User: The target is a STAS/SEC14 domain-containing protein from Flavobacteriaceae. Its site spans helices, strands and loops rich in aromatic residues.

Target: MLQITDIKRENVVVTVASGKLNQHDLEKIHPLIHSILEKGLKIRWYLEMNDFQGWHIEGLWKDFSKDVGHEKEYEKIALVGEKKWRKWAAQFMKPFCNAEIKYFDPDEKQEAKIWIESE

Starting 71-residue minibinder: NEEDEEEVEKIMEKLFKKLMKIAKKLMKKAKGGGAVGYFNFLMTIALDFSFIMAKAQDEVEELIRRRRHHQ

Computed backbone of the complex, before any changes:
Amino acid sequence: MLQITDIKRENVVVTVASGKLNQHDLEKIHPLIHSILEKGLKIRWYLEMNDFQGWHIEGLWKDFSKDVGHEKEYEKIALVGEKKWRKWAAQFMKPFCNAEIKYFDPDEKQEAKIWIESE
Amino acid sequence: NEEDEEEVEKIMEKLFKKLMKIAKKLMKKAKGGGAVGYFNFLMTIALDFSFIMAKAQDEVEELIRRRRHHQ
């Protein structure tokens, strides 16, 4: 399940990945991404990994749309989770986006939320 | 110990390079998907690929540790 929470800055997407995810979980995020970009804002993404168990059979691979998205549209990404996971996630993401990426332990959730909203 | 850490690193680097090649191919497909396709791509590498690496690292470290204790 992917939980989404609004944050004050209008350009922050808060996601908590737990259990198994499916296409409907991702579809909840799509309008938020479009709304942020339509305002001329760059995206800030808070991703917390909390007992993620993979995807259902209908996962990500079926949901490629024709909308234009660019790596420069992201400015900050907060990764909250266990050290091994977030270290690999940052290494995978670095070649594909220009955002500042910062790592937080599971007990540093408030620090991550403060940072993602900061200038 | 240092020898175990080096062996783990070599194994993990090979796996990372394989997944990175797949990620680059997926990125090419995601560019046709716009902002949503790009987000879906980032979710894939942040959750699936990185989860695979983290679990694999735990398993490799345990296997090497057990092998040395039985020798």
């Amino acid at each position: 399940m992917l939980q989404i929470t609004d944050i004050k800055r209008e350009n922050v997407v808060v996601t908590v990945a737990s259990g198994k995810l499916n296409q409907h979980d991702l579809e909840k995020i799509h309008p938020l991404i479009h709304s942020i970009l339509e305002k001329g804002l760059k995206i800030r993404w808070y991703l917390e990994m909390n007992d993620f168990q993979g995807w259902h059979i209908e996962g990500l691979w079926k949901d490629f749309s024709k909308d234009v998205g660019h790596e420069k549209e992201y400015e900050k990404i907060a990764l909250v989770g266990e050290k091994k996971w977030r270290k690999w996630a940052a290494q995978f993401m670095k070649p594909f986006c220009n955002a500042e990426i910062k790592y937080f332990d599971p007990d540093e959730k408030q620090e991550a939320k403060i940072w993602i909203e900061s200038e | 110990n240092e020898e175990d850490e080096e062996e783990v690193e070599k194994i993990m680097e090979k796996l990372f390079k394989k997944l990175m090649k797949i990620a680059k191919k997926l990125m090419k497909k995601a560019k046709g998907g716009g902002a949503v396709g790009y987000f879906n791509f980032l979710m894939t590498i942040a959750l699936d690929f990185s989860f695979i690496m983290a679990k694999a690292q735990d398993e490799v470290e345990e296997l090497i540790r057990r092998r040395r204790h039985h020798q």

Reply: All structures and binding outcomes discussed here are computed, not measured.

User: The binder's loop residue Gly34 grazes target Lys66 through Val68; its Leu47, in helix 2, contacts a pocket including target Met49, Phe52 and Trp55. Would p.Gly34Glu with p.Leu47Val likely compromise the binder's hold?

Reply: Unlikely; the predicted hold stays about the same, so neither is kept. Glu34 finds no steady partner, while Val47 leaves target Ala17, Trp55 and Trp85 but reaches Leu21.

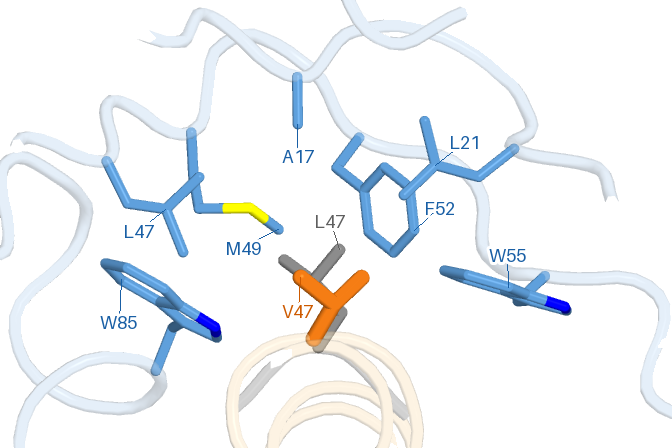
Binder p.Leu47Val, old side chain gray and new orange, with target Leu21, Met49, Phe52 and Trp55 in blue. These views use one predicted model apiece and draw its polar contacts as dashes; the text goes by what most predictions agree on, which may be fewer bonds.

User: In helix 2, Val36 touches target His30 and His34, and Glu61 pairs with target Lys84. Do p.Val36Ile and p.Glu61Arg reduce binding?

Reply: No, predicted binding holds, and the working design stands. Ile36 trades target His34 for Ile33; Arg61 loses the salt bridge, which may be dispensable.

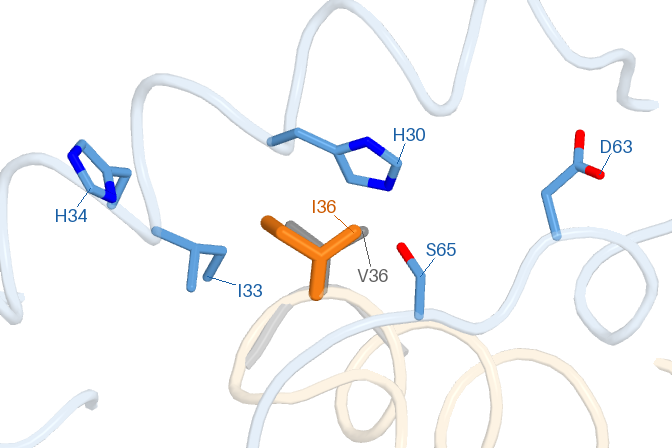
Binder p.Val36Ile beside target His30, Ile33 and His34.

User: In helix 1, Phe16 meets target Trp88, Gln91 and Phe92, and Leu26 meets target Trp61. Which way does binding move with p.Phe16Leu and p.Leu26Trp?

Reply: Neither way, as modelled, so neither is adopted. Leu16 loses target Gln91 while Trp26 adds target Phe64, possibly compensating.

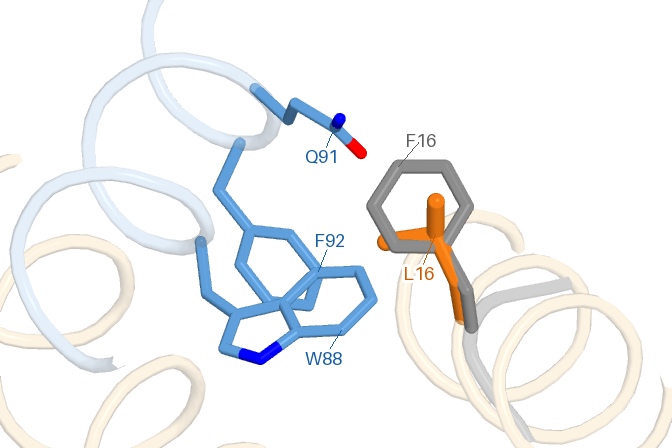
Binder p.Phe16Leu beside target Trp88, Gln91 and Phe92.

User: Met20 in helix 1 contacts target Phe92 and Phe96; Phe39 in helix 2 contacts target Ile29, Ile33 and Trp45. Good or bad for binding: p.Met20Ile with p.Phe39Asn?

Reply: Neither, by prediction; the working design stays. Ile20 keeps its partners, and Asn39 hydrogen-bonds to target Tyr74, perhaps offsetting lost packing.

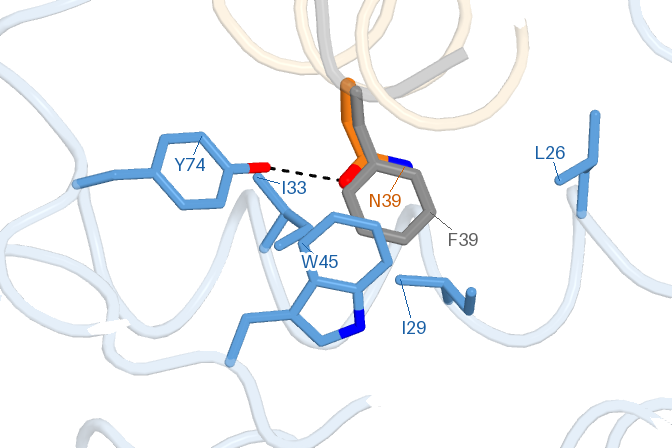
Binder p.Phe39Asn among target Ile29, Ile33, Trp45 and Tyr74.

User: In helix 2, Leu42 lies against target Trp45 and Tyr74, and Phe49 against target Phe92. Would p.Leu42Glu with p.Phe49Tyr likely compromise the hold?

Reply: Yes, the predicted hold weakens, and both are dropped. Tyr49 keeps its partner, but Glu42 only brushes target Phe96, and the binder shifts. A charge among aromatic rings is plausibly the cost.

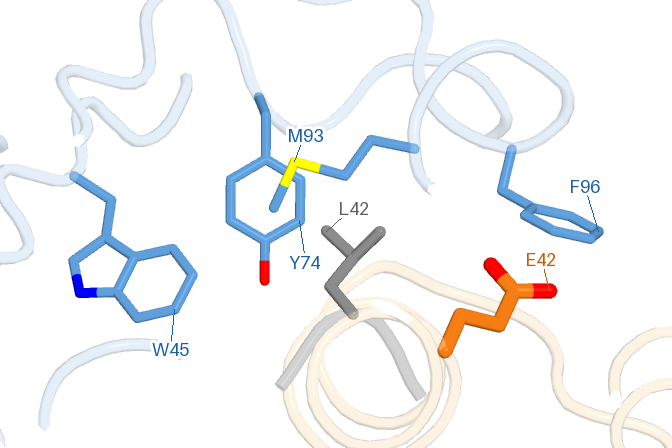
Binder p.Leu42Glu among target Trp45, Tyr74 and Phe96.

User: Back to binder Phe39 and Leu47, in their nonpolar pockets: do p.Phe39Leu and p.Leu47Thr reduce binding?

Reply: No, computed binding holds, though neither carries forward. Leu39 trades target Ile33 for Tyr74; Thr47 packs less but hydrogen-bonds to target Trp55. Both positions seem tolerant.

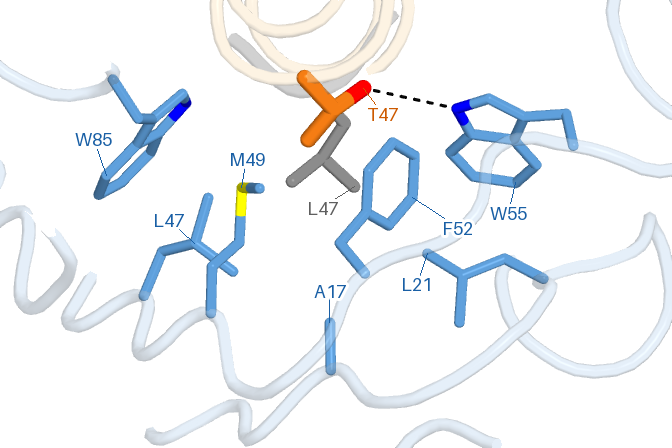
Binder p.Leu47Thr near target Met49, Phe52 and Trp55.

User: In helix 2, Ser50 touches target Trp88 and hydrogen-bonds to target Ala89's backbone; Phe51 touches target Met49 and Phe52. Which direction does binding take with p.Ser50Ala and p.Phe51Trp?

Reply: Upward: predicted binding improves, making this the working design. Ala50 keeps the packing without the hydrogen bond. Trp51 adds target Gln53 and a hydrogen bond to target Phe52's backbone. Either substitution could be responsible.

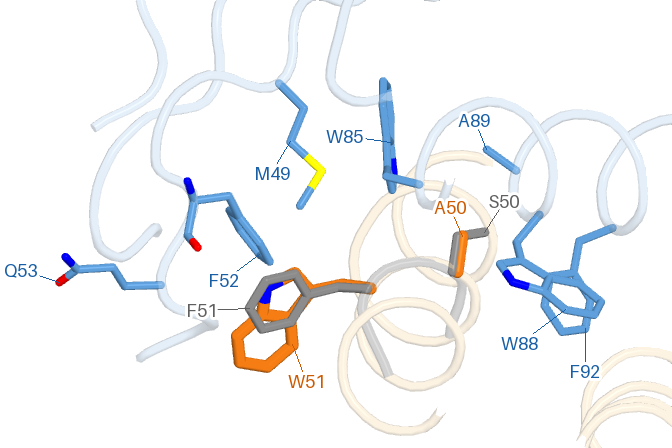
Binder p.Ser50Ala and p.Phe51Trp with target Phe52, Gln53, Trp88 and Ala89.

User: Met27 in helix 1 rests on target Phe96. Good or bad: p.Met27Val with p.Trp51Val, replacing that new tryptophan?

Reply: Good, by prediction; both carry forward. Val27 still touches target Phe96, while Val51 keeps only target Phe52. These thinner contacts don't explain the gain.

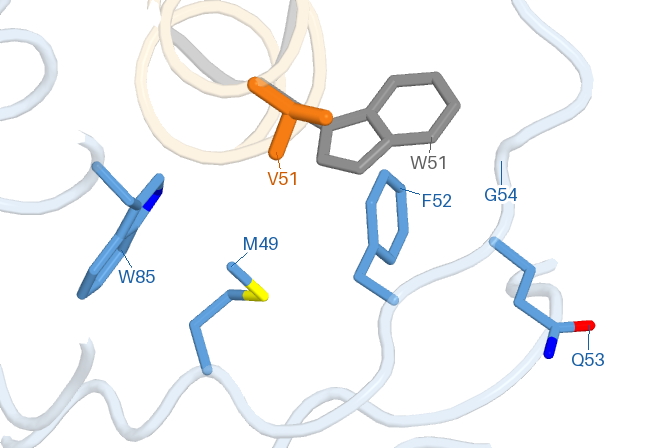
Binder p.Trp51Val near target Met49, Phe52 and Gln53.

User: In helix 2, Phe41 contacts target Trp61 and Phe96; Ile45 contacts target Phe92, Met93 and Phe96. Would p.Phe41Tyr with p.Ile45Val likely loosen the hold?

Reply: Yes, severely in the predictions, so both are discarded. Tyr41 leaves target Trp61 and hydrogen-bonds to target Phe92's backbone; Val45 loses its packing. This greasy patch may tolerate an added hydroxyl or a shorter side chain poorly.

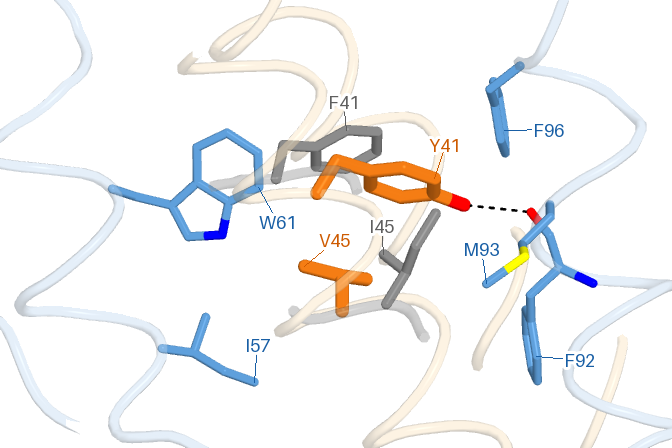
Binder p.Phe41Tyr and p.Ile45Val with target Trp61, Phe92, Met93 and Phe96.

User: Ala23 and Lys24 in helix 1 both touch target Phe96. Do p.Ala23Tyr and p.Lys24Val reduce binding?

Reply: Yes, predicted binding falls sharply; neither stays. Val24 keeps its contact, but Tyr23 meets target Phe92 instead, and binder Ile45 loses target Met93 and Phe96. The bulky ring may crowd this cluster.

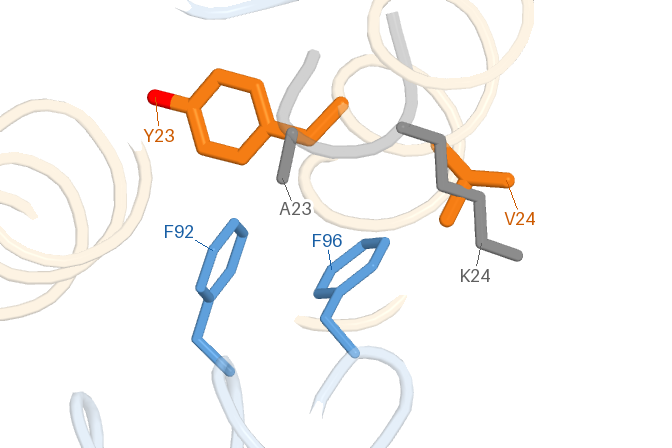
Binder p.Ala23Tyr and p.Lys24Val beside target Phe92 and Phe96.

User: In helix 2, Gln57 touches target Lys84 and hydrogen-bonds to target Trp88; Leu63 has no steady partner. Which way does binding go with p.Gln57Glu and p.Leu63Glu?

Reply: Steeply downward, as modelled; the candidate is dropped. Glu57 adds a salt bridge to target Lys87 and Glu63 stays unengaged, but binder Leu42, Met43 and Ile45 lose some packing. The added charges might unsettle the helix.

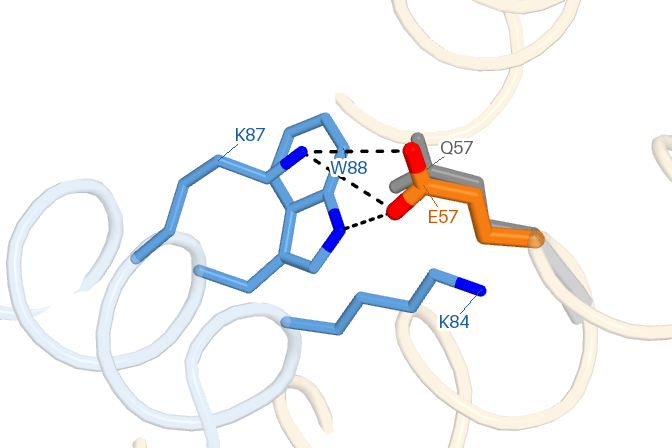
Binder p.Gln57Glu with target Lys84, Lys87 and Trp88.

User: In helix 2, Thr44 touches target Leu60, and Val51 target Phe52. Good or bad: p.Thr44Val with p.Val51Trp?

Reply: Good for predicted binding; this becomes the working design. Val44 meets target Trp61, as does binder Lys29, and Trp51 regains target Met49. Binder Lys31 and Ala35 engage target His70 and Asp67, respectively. Better nonpolar packing may help, though neither substitution is isolated.

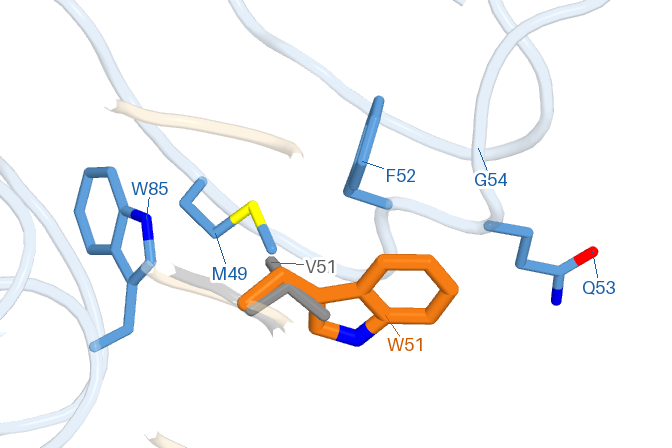
Binder p.Val51Trp beside target Met49 and Phe52.

User: Gly32 in helix 1 skims target Asp63, and binder Gln57 still meets target Lys84 and Trp88. Do p.Gly32Lys and p.Gln57Glu reduce binding?

Reply: Yes, computed binding drops, so neither is kept. Lys32 hardly engages, Glu57 again bridges to target Lys87, and binder Lys31, Ala35 and Val44 lose their recent contacts. Replacing glycine may distort the helix end, but Glu57 is also suspect.

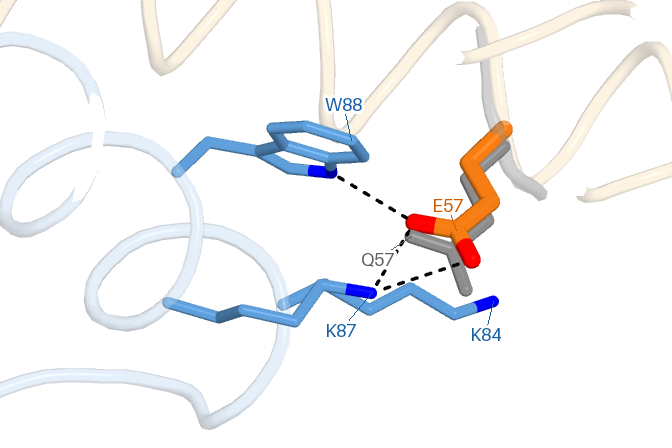
Binder p.Gln57Glu near target Lys84, Lys87 and Trp88.

User: Lys29 in helix 1 leans on target Trp61; Asp58 in helix 2 pairs with target Lys84. Would p.Lys29Val with p.Asp58Tyr likely compromise the hold?

Reply: Yes, a weaker hold is expected; the working design stands. Neither newcomer makes steady contact, probably because valine lacks the reach and tyrosine the charge.

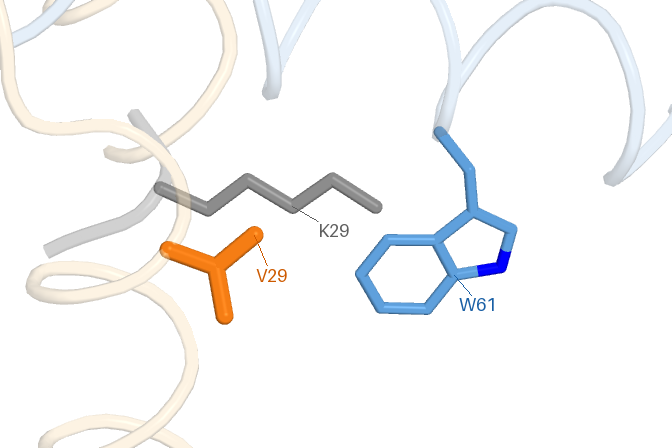
Binder p.Lys29Val beside target Trp61.

User: Binder Phe39 contacts target Ile29, Ile33 and Trp45; binder Phe41 spans target Trp61 and Phe96. Which direction does binding take with p.Phe39Leu and p.Phe41Leu?

Reply: Downward: predicted binding deteriorates greatly, and both are dropped. Leu39 trades target Trp45 for Tyr74; Leu41 abandons both partners for target Phe64. Since Leu39 is tolerated in an earlier candidate, losing Phe41 seems the likelier cause.

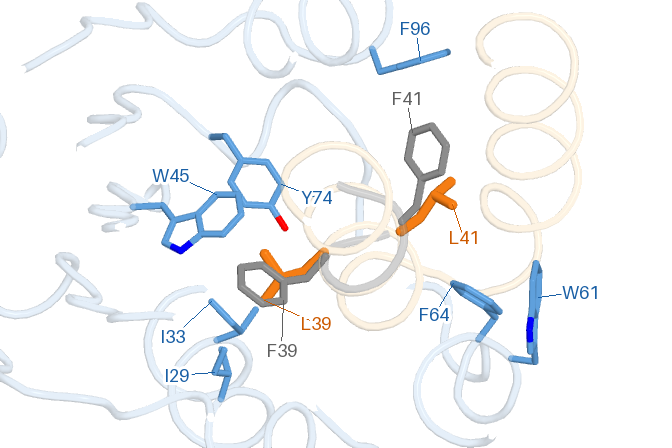
Binder p.Phe39Leu and p.Phe41Leu among target Trp45, Trp61, Phe64, Tyr74 and Phe96.

User: Asp48 in helix 2 touches target Phe52 and hydrogen-bonds to target Trp55; binder Phe39 sits as before. Good or bad: p.Phe39Leu with p.Asp48Glu?

Reply: Very bad, by prediction; neither is kept. Leu39 retains its partners, while Glu48 touches only target Trp55, without the hydrogen bond. The longer acid may fit poorly, though Leu39 could contribute.

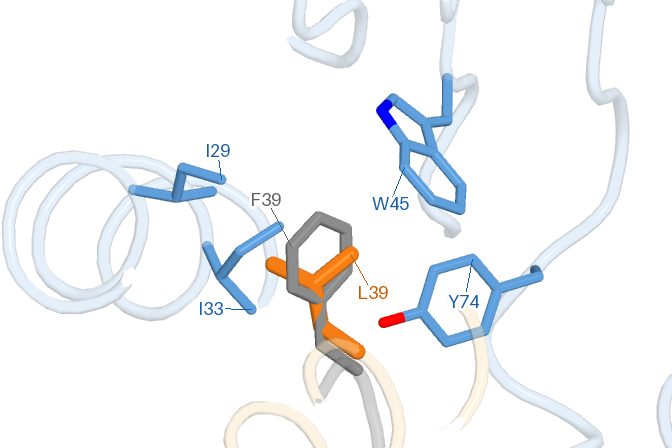
Binder p.Phe39Leu among target Ile29, Ile33 and Trp45.

User: Which design is best overall?

Reply: The one carrying p.Met27Val, p.Thr44Val, p.Ser50Ala and p.Phe51Trp. It is predicted to bind far better than the start, with a confidently modelled interface.

Final sequence: NEEDEEEVEKIMEKLFKKLMKIAKKLVKKAKGGGAVGYFNFLMVIALDFAWIMAKAQDEVEELIRRRRHHQ

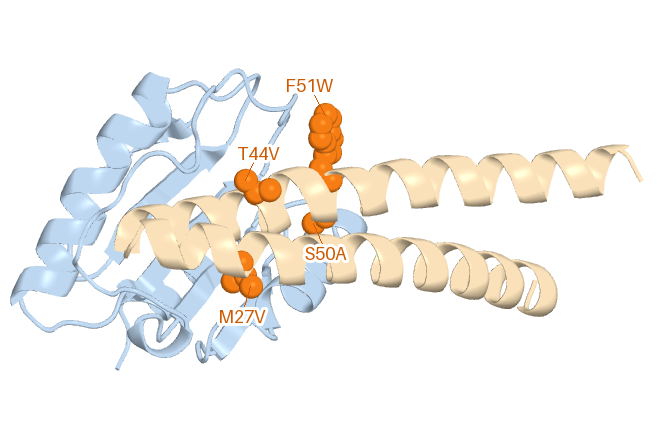
The final complex, target pale blue and binder pale orange, with side chains that differ from the start as orange spheres.

User: What does this target want from a binder?

Reply: The predictions favor a largely nonpolar helix 2 backed by helix 1, though paired substitutions make individual roles tentative. Around target Trp61, Phe92 and Phe96, they favor the binder's aromatic Phe41, branched Ile45, small Ala23, and valines at 27 and 44. Elsewhere on the binder, they favor hydrophobic Leu42, compact Ala50 beside Trp51, long Lys29, and short acids at 48 and 58 facing target Trp55 and Lys84. Binder positions 39 and 47 appear more forgiving, at least in the starting design.

They argue against charge at binder position 42, bulk at 23, replacing Phe41, trimming Ile45 or lengthening Asp48, and against gaining a peripheral salt bridge while losing central packing.